Interviewer: The target is the SUKH-4 immunity protein from Streptomyces, possibly just one domain of it: MATHEEMTELFGAERVVTLARPIAEERGLSESDAEMLCDVGLPKFVDVLFTLDTAEEGPDPFTVVPVAAGGEKTHILVLGGPTDDPSMRYCLDMERGYVILMSFDEEPRAEIVNRTLGDFVEFLYRFVLRTKHLEQAAPQDRGPYTDKLVEYLRARDRYAFAQPDSWWSMVFEQVG

The starting nanobody, numbered sequentially along its chain, is: EVQLVESGGGLVQAGGSLRLSCVASGITSDLDAVAWYRQPPGNERDWVATIIGSITNYADSVKGRFTVSRDNAKNTLYLQMNSLEPEDTATYYCWDYDNEIWGQGTLVTVSS

This is the structural model for those sequences.
Amino acid sequence: MATHEEMTELFGAERVVTLARPIAEERGLSESDAEMLCDVGLPKFVDVLFTLDTAEEGPDPFTVVPVAAGGEKTHILVLGGPTDDPSMRYCLDMERGYVILMSFDEEPRAEIVNRTLGDFVEFLYRFVLRTKHLEQAAPQDRGPYTDKLVEYLRARDRYAFAQPDSWWSMVFEQVG
Amino acid sequence: EVQLVESGGGLVQAGGSLRLSCVASGITSDLDAVAWYRQPPGNERDWVATIIGSITNYADSVKGRFTVSRDNAKNTLYLQMNSLEPEDTATYYCWDYDNEIWGQGTLVTVSS
């Protein structure tokens, strides 16, 4: 599990955003989710995968929104969004604890991204750590490194790779 | 010990319907993250549908024809299969992501 120290070492302290404890309490976050957001934080930006600087076509990060996720009503906390898709948001389901990618356009769509917020942050951390490792790796070692990383991530969160077209499956297919 | 047992397979004509069931026993929690897979004769096991919480996903080949659902009071996963085609002929398996177990399978044969 990535720590605040690891996050700031990798991204730089100015590029890791934490949520103030009073705000986490006002939002009604669970203890584990509040620890992740308050004590570890989110990266401001990860390539095309994630940004806190989201477009106006959907709700802003750290907003609680009542939604129908897969036809069932729940409350979500917005975390951020993909950089290149202005109506999509990564959302924490506050009742069930998993991270969902969902649309805020005319036809709501949702899919599971990670089993927990902690796993979502770990996946982002490991994705960027991979990029830095590969800058210095011999060409013959790059494929094996990515293969071992995906093996680790699968074992950590089986929800993330639940089907061939799940979000992380598509992400790692594109880099491999 | 946790076990998954599929049932409801059989012979059906093209255009017909079947409902498969997967009953879990020996579990201590709900069937929260589960899936259907199928293995056509002589082929690899293919993903069909997944249900995690209330969120469902389907393979393109079955969208609009198949519906996955769950009844946690009965620890049962269902697959409603409509407008069946000969290409749907396979042994159908259920999978539990949390317990990492497969069922034994139930054979579906769709005749033209």

Designer: All structures and binding effects discussed here are computed, not measured.

Interviewer: What does Y97->I in the binder's CDR3 do?

Designer: Predicted affinity is higher, so this becomes the incumbent. Y97 lies against target A162 and hydrogen-bonds to its backbone. I97 instead packs against R158 and Y159 on the same helix, with a backbone hydrogen bond to R158. Binder T50 and N57 also gain hydrogen bonds, to target Q163 and the A110 backbone respectively. The smaller side chain may let the binder settle more closely.

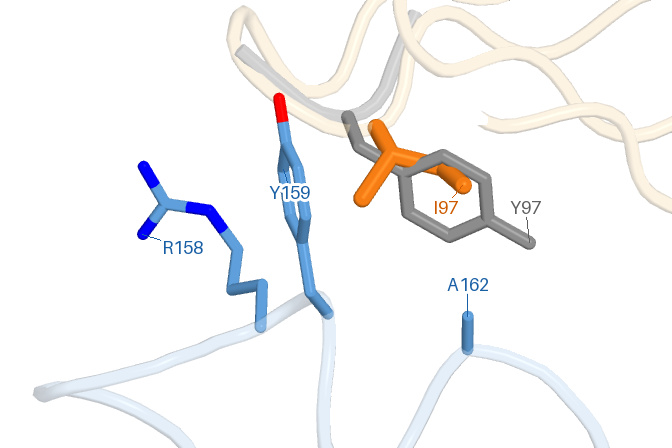
Y97->I near target R158, Y159 and A162, with the old side chain gray, the new one orange and target residues blue. Dashes in these pictures mark polar contacts in a single prediction; the text follows the consensus of the predictions, so the two can differ.

Interviewer: And N57->Y, in CDR2?

Designer: It is predicted to be severely damaging. Tyrosine trades the bond to target A110 for one to the I112 backbone and touches E111, I112 and Q163. However, binder D32 and T50 lose their hydrogen bonds to target Y98 and Q163, so fitting the ring may displace the binder.

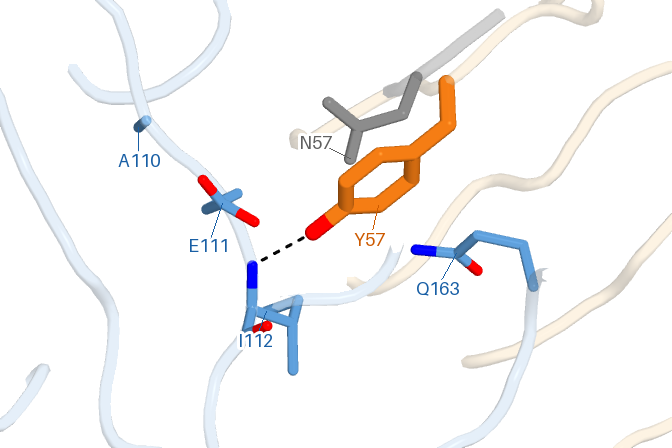
N57->Y with target A110, E111, I112 and Q163.

Interviewer: What about D32->E, V34->M and N57->K together?

Designer: They are predicted to improve binding, and all three are carried forward. In CDR1, E32 replaces a hydrogen bond to target Y98 with a salt bridge to R96. K57 gives up A110 but bridges the acidic target residues E111 and D165, hydrogen-bonds to the D165 backbone and packs against Q163 and D165. Position 34 has no stable contact either way. Charge pairing probably helps, though no single mutation can take the credit.

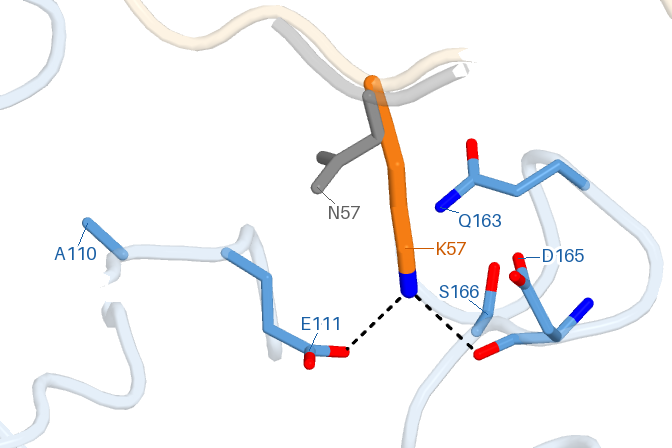
N57->K with target A110, E111, Q163, D165 and S166.

Interviewer: How do I52->L, I55->L and K57->M fare in CDR2?

Designer: Predicted affinity is far lower, and the binder cannot be placed reliably. In the incumbent, I52 rests against target Y98, I112 and Y159, while I55 covers A69 and the A110 to I112 strand. Leucine branches differently and may fit these surfaces poorly, and methionine cannot form lysine's salt bridges.

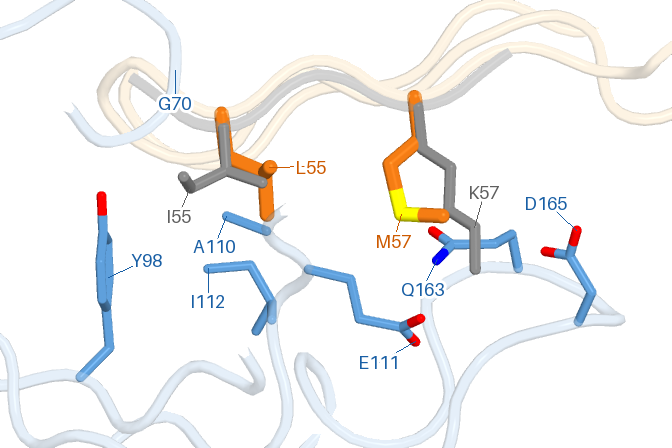
I55->L and K57->M overlaid on the incumbent's pose, near target Y98, E111, I112 and D165.

Interviewer: Suppose we take M34->V, K57->N and I97->F?

Designer: That is expected to be a weaker binder. N57 touches and hydrogen-bonds to target Q163, but both salt bridges disappear, which plausibly contributes. F97 keeps target R158 and Y159 and adds A162, binder I55 shifts from target A69 to I100, and position 34 still has no lasting contact.

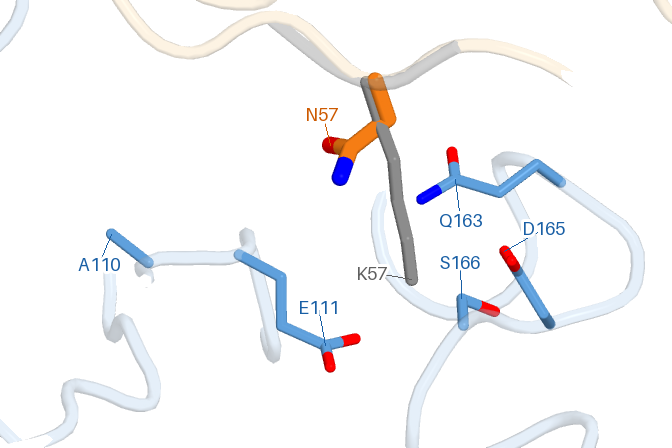
K57->N with target E111, Q163 and D165.

Interviewer: What happens with I52->G, I55->A and I97->V?

Designer: The set is predicted to impair binding greatly, and no dependable pose emerges. All three side chains shrink, which probably removes much of the hydrophobic contact with target Y98, I112 and Y159.

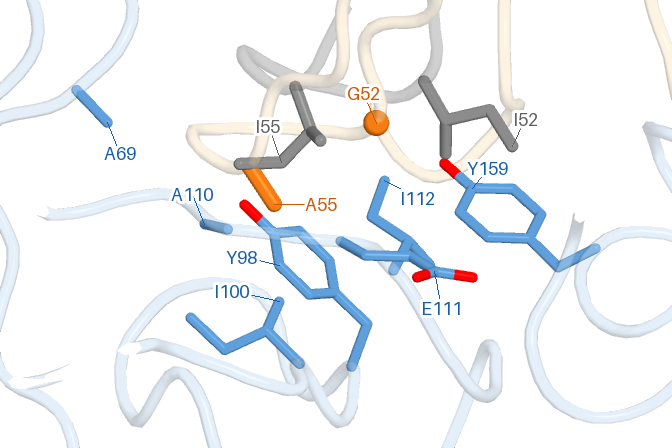
I55->A and I52->G with target A69, Y98, I112 and Y159.

Interviewer: Next come A33->Y, S54->V and E100->D.

Designer: These are predicted to be very harmful, leaving the binding mode uncertain. Tyrosine may crowd target Y159, which A33 touches. Valine lacks the hydroxyl of S54, which hydrogen-bonds to the target's A69 backbone beside E72. Aspartate shortens the CDR3 side chain that rests on target R158. Their effects cannot be separated.

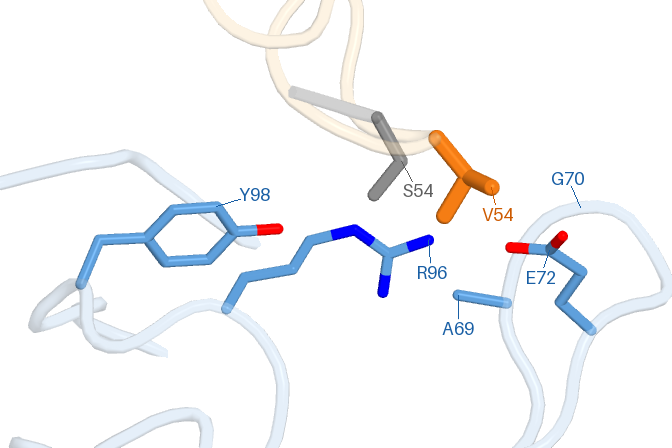
S54->V with target A69, G70 and E72.

Interviewer: And I52->W, I55->Y and I97->Q?

Designer: A much weaker binder is expected, with no trustworthy placement. Large rings may not fit where the two CDR2 isoleucines meet target I112, and glutamine puts a polar group into a packing site against R158 and Y159.

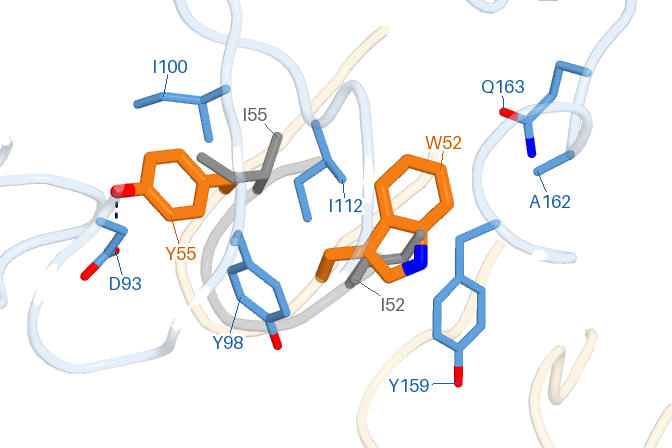
I55->Y and I52->W with target Y98, I100, I112 and Y159.

Interviewer: What of I52->L, S54->T and I55->V?

Designer: Predicted affinity is again far lower, without a reliable pose. Each mutation preserves the chemical class but moves, adds or removes a methyl group. I infer that this CDR2 stretch needs a close shape match to the target surface around A69, Y98 and I112.

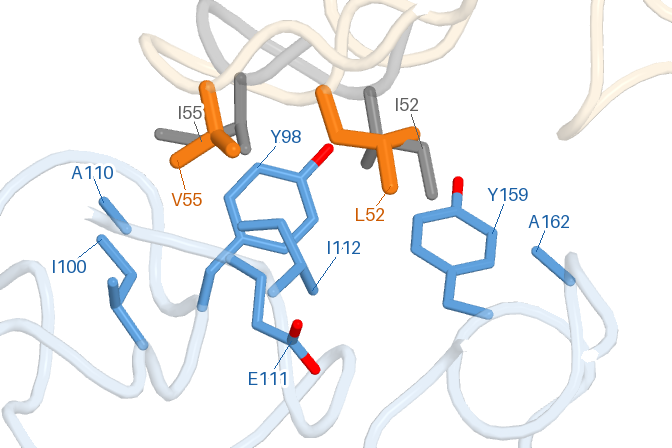
I55->V and I52->L with target Y98, A110, I112 and Y159.

Interviewer: How about I55->T, I97->F and E100->L?

Designer: The combination is predicted to be highly damaging. T55 only grazes the target's A110 to I112 strand, and neighbouring S54 loses target A69 and E72. F97 contacts A162 instead of R158 and Y159, while L100 still rests on R158. A smaller, polar residue at 55 may loosen CDR2, although the other mutations could contribute.

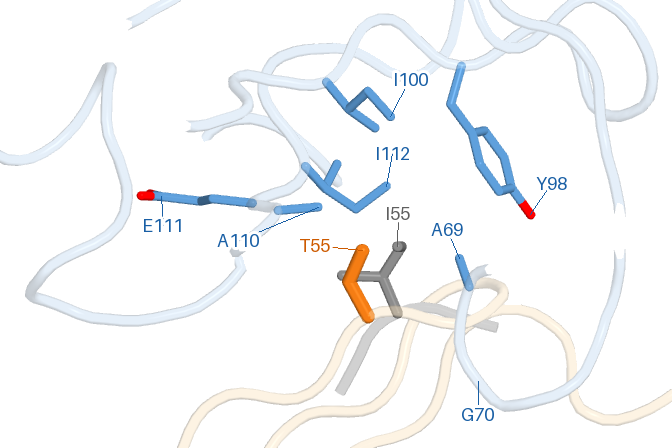
I55->T with target A69, A110, E111 and I112.

Interviewer: What do A33->F, T50->I and D98->E give?

Designer: They are predicted to impair binding sharply, and the complex is poorly defined. Isoleucine cannot make T50's side-chain hydrogen bond to target Q163. Binder A33 and D98 both touch target Y159, D98 with a hydrogen bond too, so enlarging both may overfill that space.

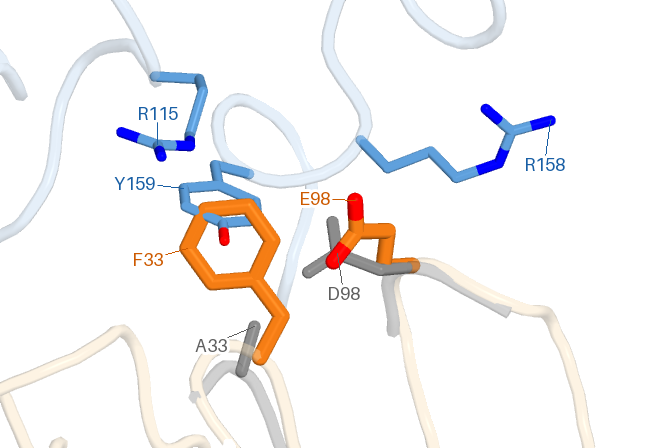
D98->E and A33->F overlaid on the incumbent's pose, near target R115, R158 and Y159.

Interviewer: Now T50->F, G53->E and K57->R, all in CDR2?

Designer: Expect a far weaker binder, with no credible pose predicted. Phenylalanine removes the hydroxyl facing target Q163, and glutamate adds bulk where G53 just brushes R96 and Y98. Arginine retains the positive charge that suits target E111 and D165, but its own effect is unknown in this company.

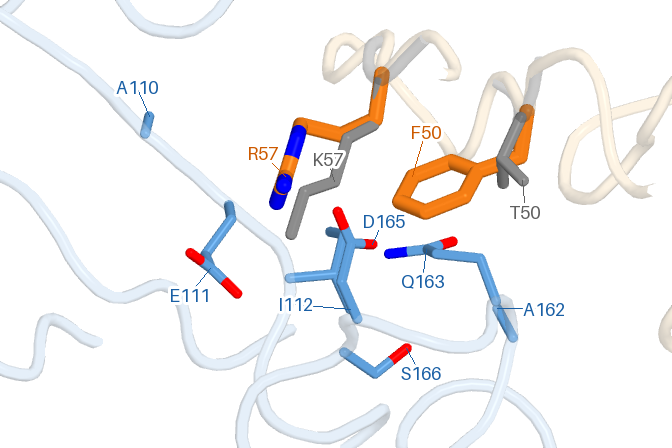
K57->R and T50->F overlaid on the incumbent's pose, near target E111, Q163 and D165.

Interviewer: What does I52->P do?

Designer: Alone, it is predicted to be very harmful, and the pose becomes unreliable. Proline restricts the backbone and probably cannot reach across target Y98, I112 and Y159 as isoleucine does. This round shows that position 52 is sensitive in its own right.

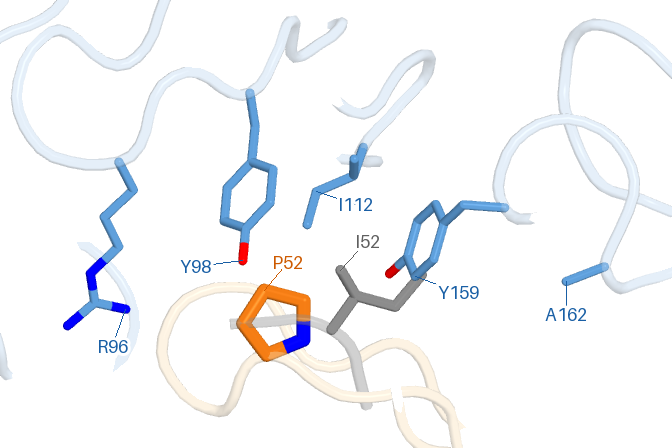
I52->P with target Y98, I112 and Y159.

Interviewer: And E32->Q, S54->G and D98->S?

Designer: Predicted affinity is lower. Q32 loses the salt bridge to target R96 and only skims Y98 and Y159. G54 gives up A69 and E72, and S98 no longer hydrogen-bonds to Y159. Binder I55 also loses target A69 and E111. These polar contacts may together hold the hydrophobic residues in place.

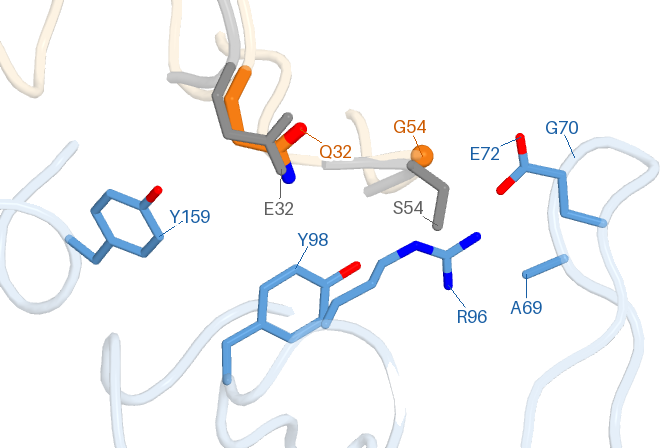
S54->G and E32->Q with target A69, E72, R96 and Y98.

Interviewer: What follows from E32->D, A33->F and G53->M?

Designer: They are predicted to be strongly damaging, and the binder adopts a different pose. D32 meets target A69 instead of pairing with R96. F33 leaves Y159 for R96, Y98, I100 and I112, while M53 reaches A69, T74, D93, I100 and M102. The added bulk may force this rearrangement, and the new contacts apparently do not compensate.

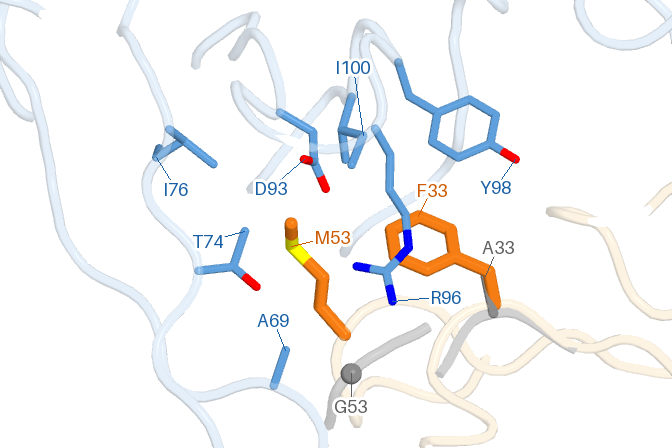
G53->M and A33->F near target A69, R96, Y98 and I100, with the incumbent overlaid on the variant's pose.

Interviewer: Then G53->F, I97->Y and D98->F?

Designer: Predicted affinity is much lower, with no convincing placement. A ring at 53 may crowd target R96 and Y98. Position 97 regains the tyrosine it had before the first round, and phenylalanine cannot reproduce D98's side-chain hydrogen bond to target Y159.

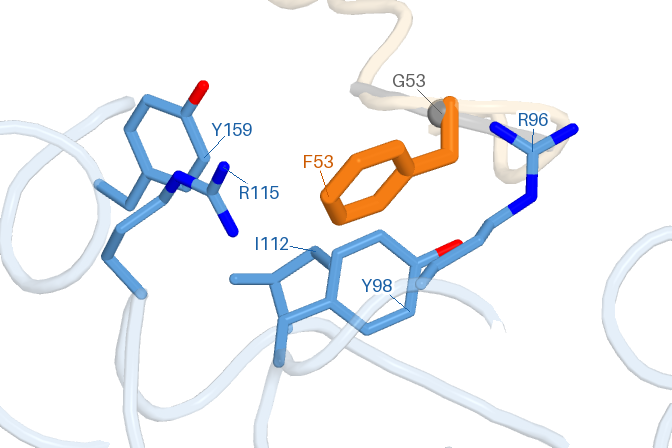
G53->F overlaid on the incumbent's pose, near target R96, Y98 and Y159.

Interviewer: What about A33->N in CDR1?

Designer: This single mutation is predicted to impair binding severely, leaving no well-defined pose. Alanine sets only a methyl group against target Y159. Asparagine is larger and polar, and since the variants carrying rings here also fare poorly, limited room is a reasonable inference.

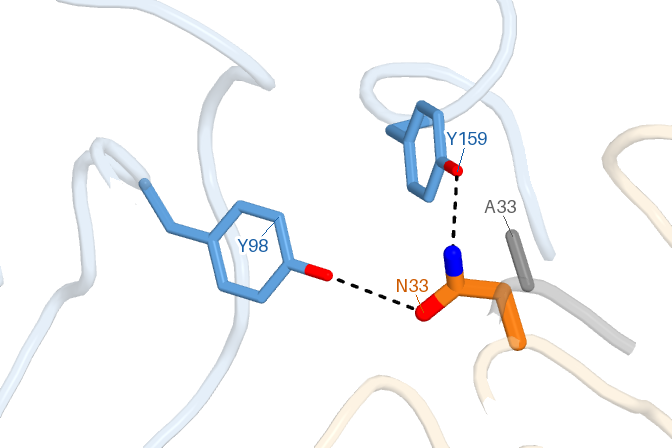
A33->N with target Y98 and Y159.

Interviewer: And S54->N in CDR2?

Designer: It is predicted to be tolerated, with about the same affinity, so the incumbent keeps serine. Asparagine exchanges the hydrogen bond to the target's A69 backbone for one to E72, and packs against G70 and E72. One polar contact seems to substitute for another.

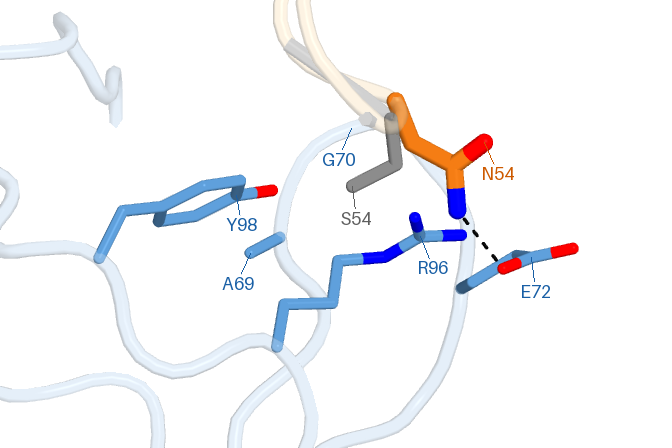
S54->N with target A69, G70 and E72.

Interviewer: Which design comes out best overall?

Designer: The one from the third round, carrying D32->E, V34->M, N57->K and Y97->I. Its interface is confidently modelled, and its predicted affinity is far higher than the starting design's. Its sequence is: EVQLVESGGGLVQAGGSLRLSCVASGITSDLEAMAWYRQPPGNERDWVATIIGSITKYADSVKGRFTVSRDNAKNTLYLQMNSLEPEDTATYYCWDIDNEIWGQGTLVTVSS

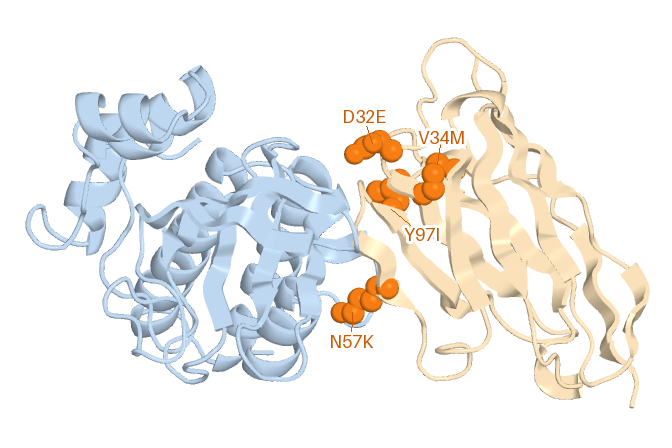
The whole final complex, with the target pale blue, the binder pale orange and side chains that differ from the start as orange spheres.

Interviewer: What does this target want from a binder?

Designer: The predictions favor a closely fitted hydrophobic centre. Binder I52 lies against target Y98, I112 and Y159, I55 covers A69 and the A110 to I112 strand, and I97 meets R158 and Y159. Small residues appear to suit binder positions 33 and 53. Framework W47 packs against target Q163 and P164, though it is never varied.

Around that centre, they favor matched charges and hydrogen bonds: binder E32 for target R96, K57 for E111 and D165, T50 for Q163, and D98 for Y159, with E100 resting on R158. Position 54 accepts serine or asparagine.

They argue against proline at 52, asparagine at 33 and tyrosine at 57, each predicted to be damaging alone. With less certainty, because those mutations come in groups, they also discourage bulk at 33, 50 and 53, reshaping the CDR2 isoleucines, and removing the charges at 32 and 57.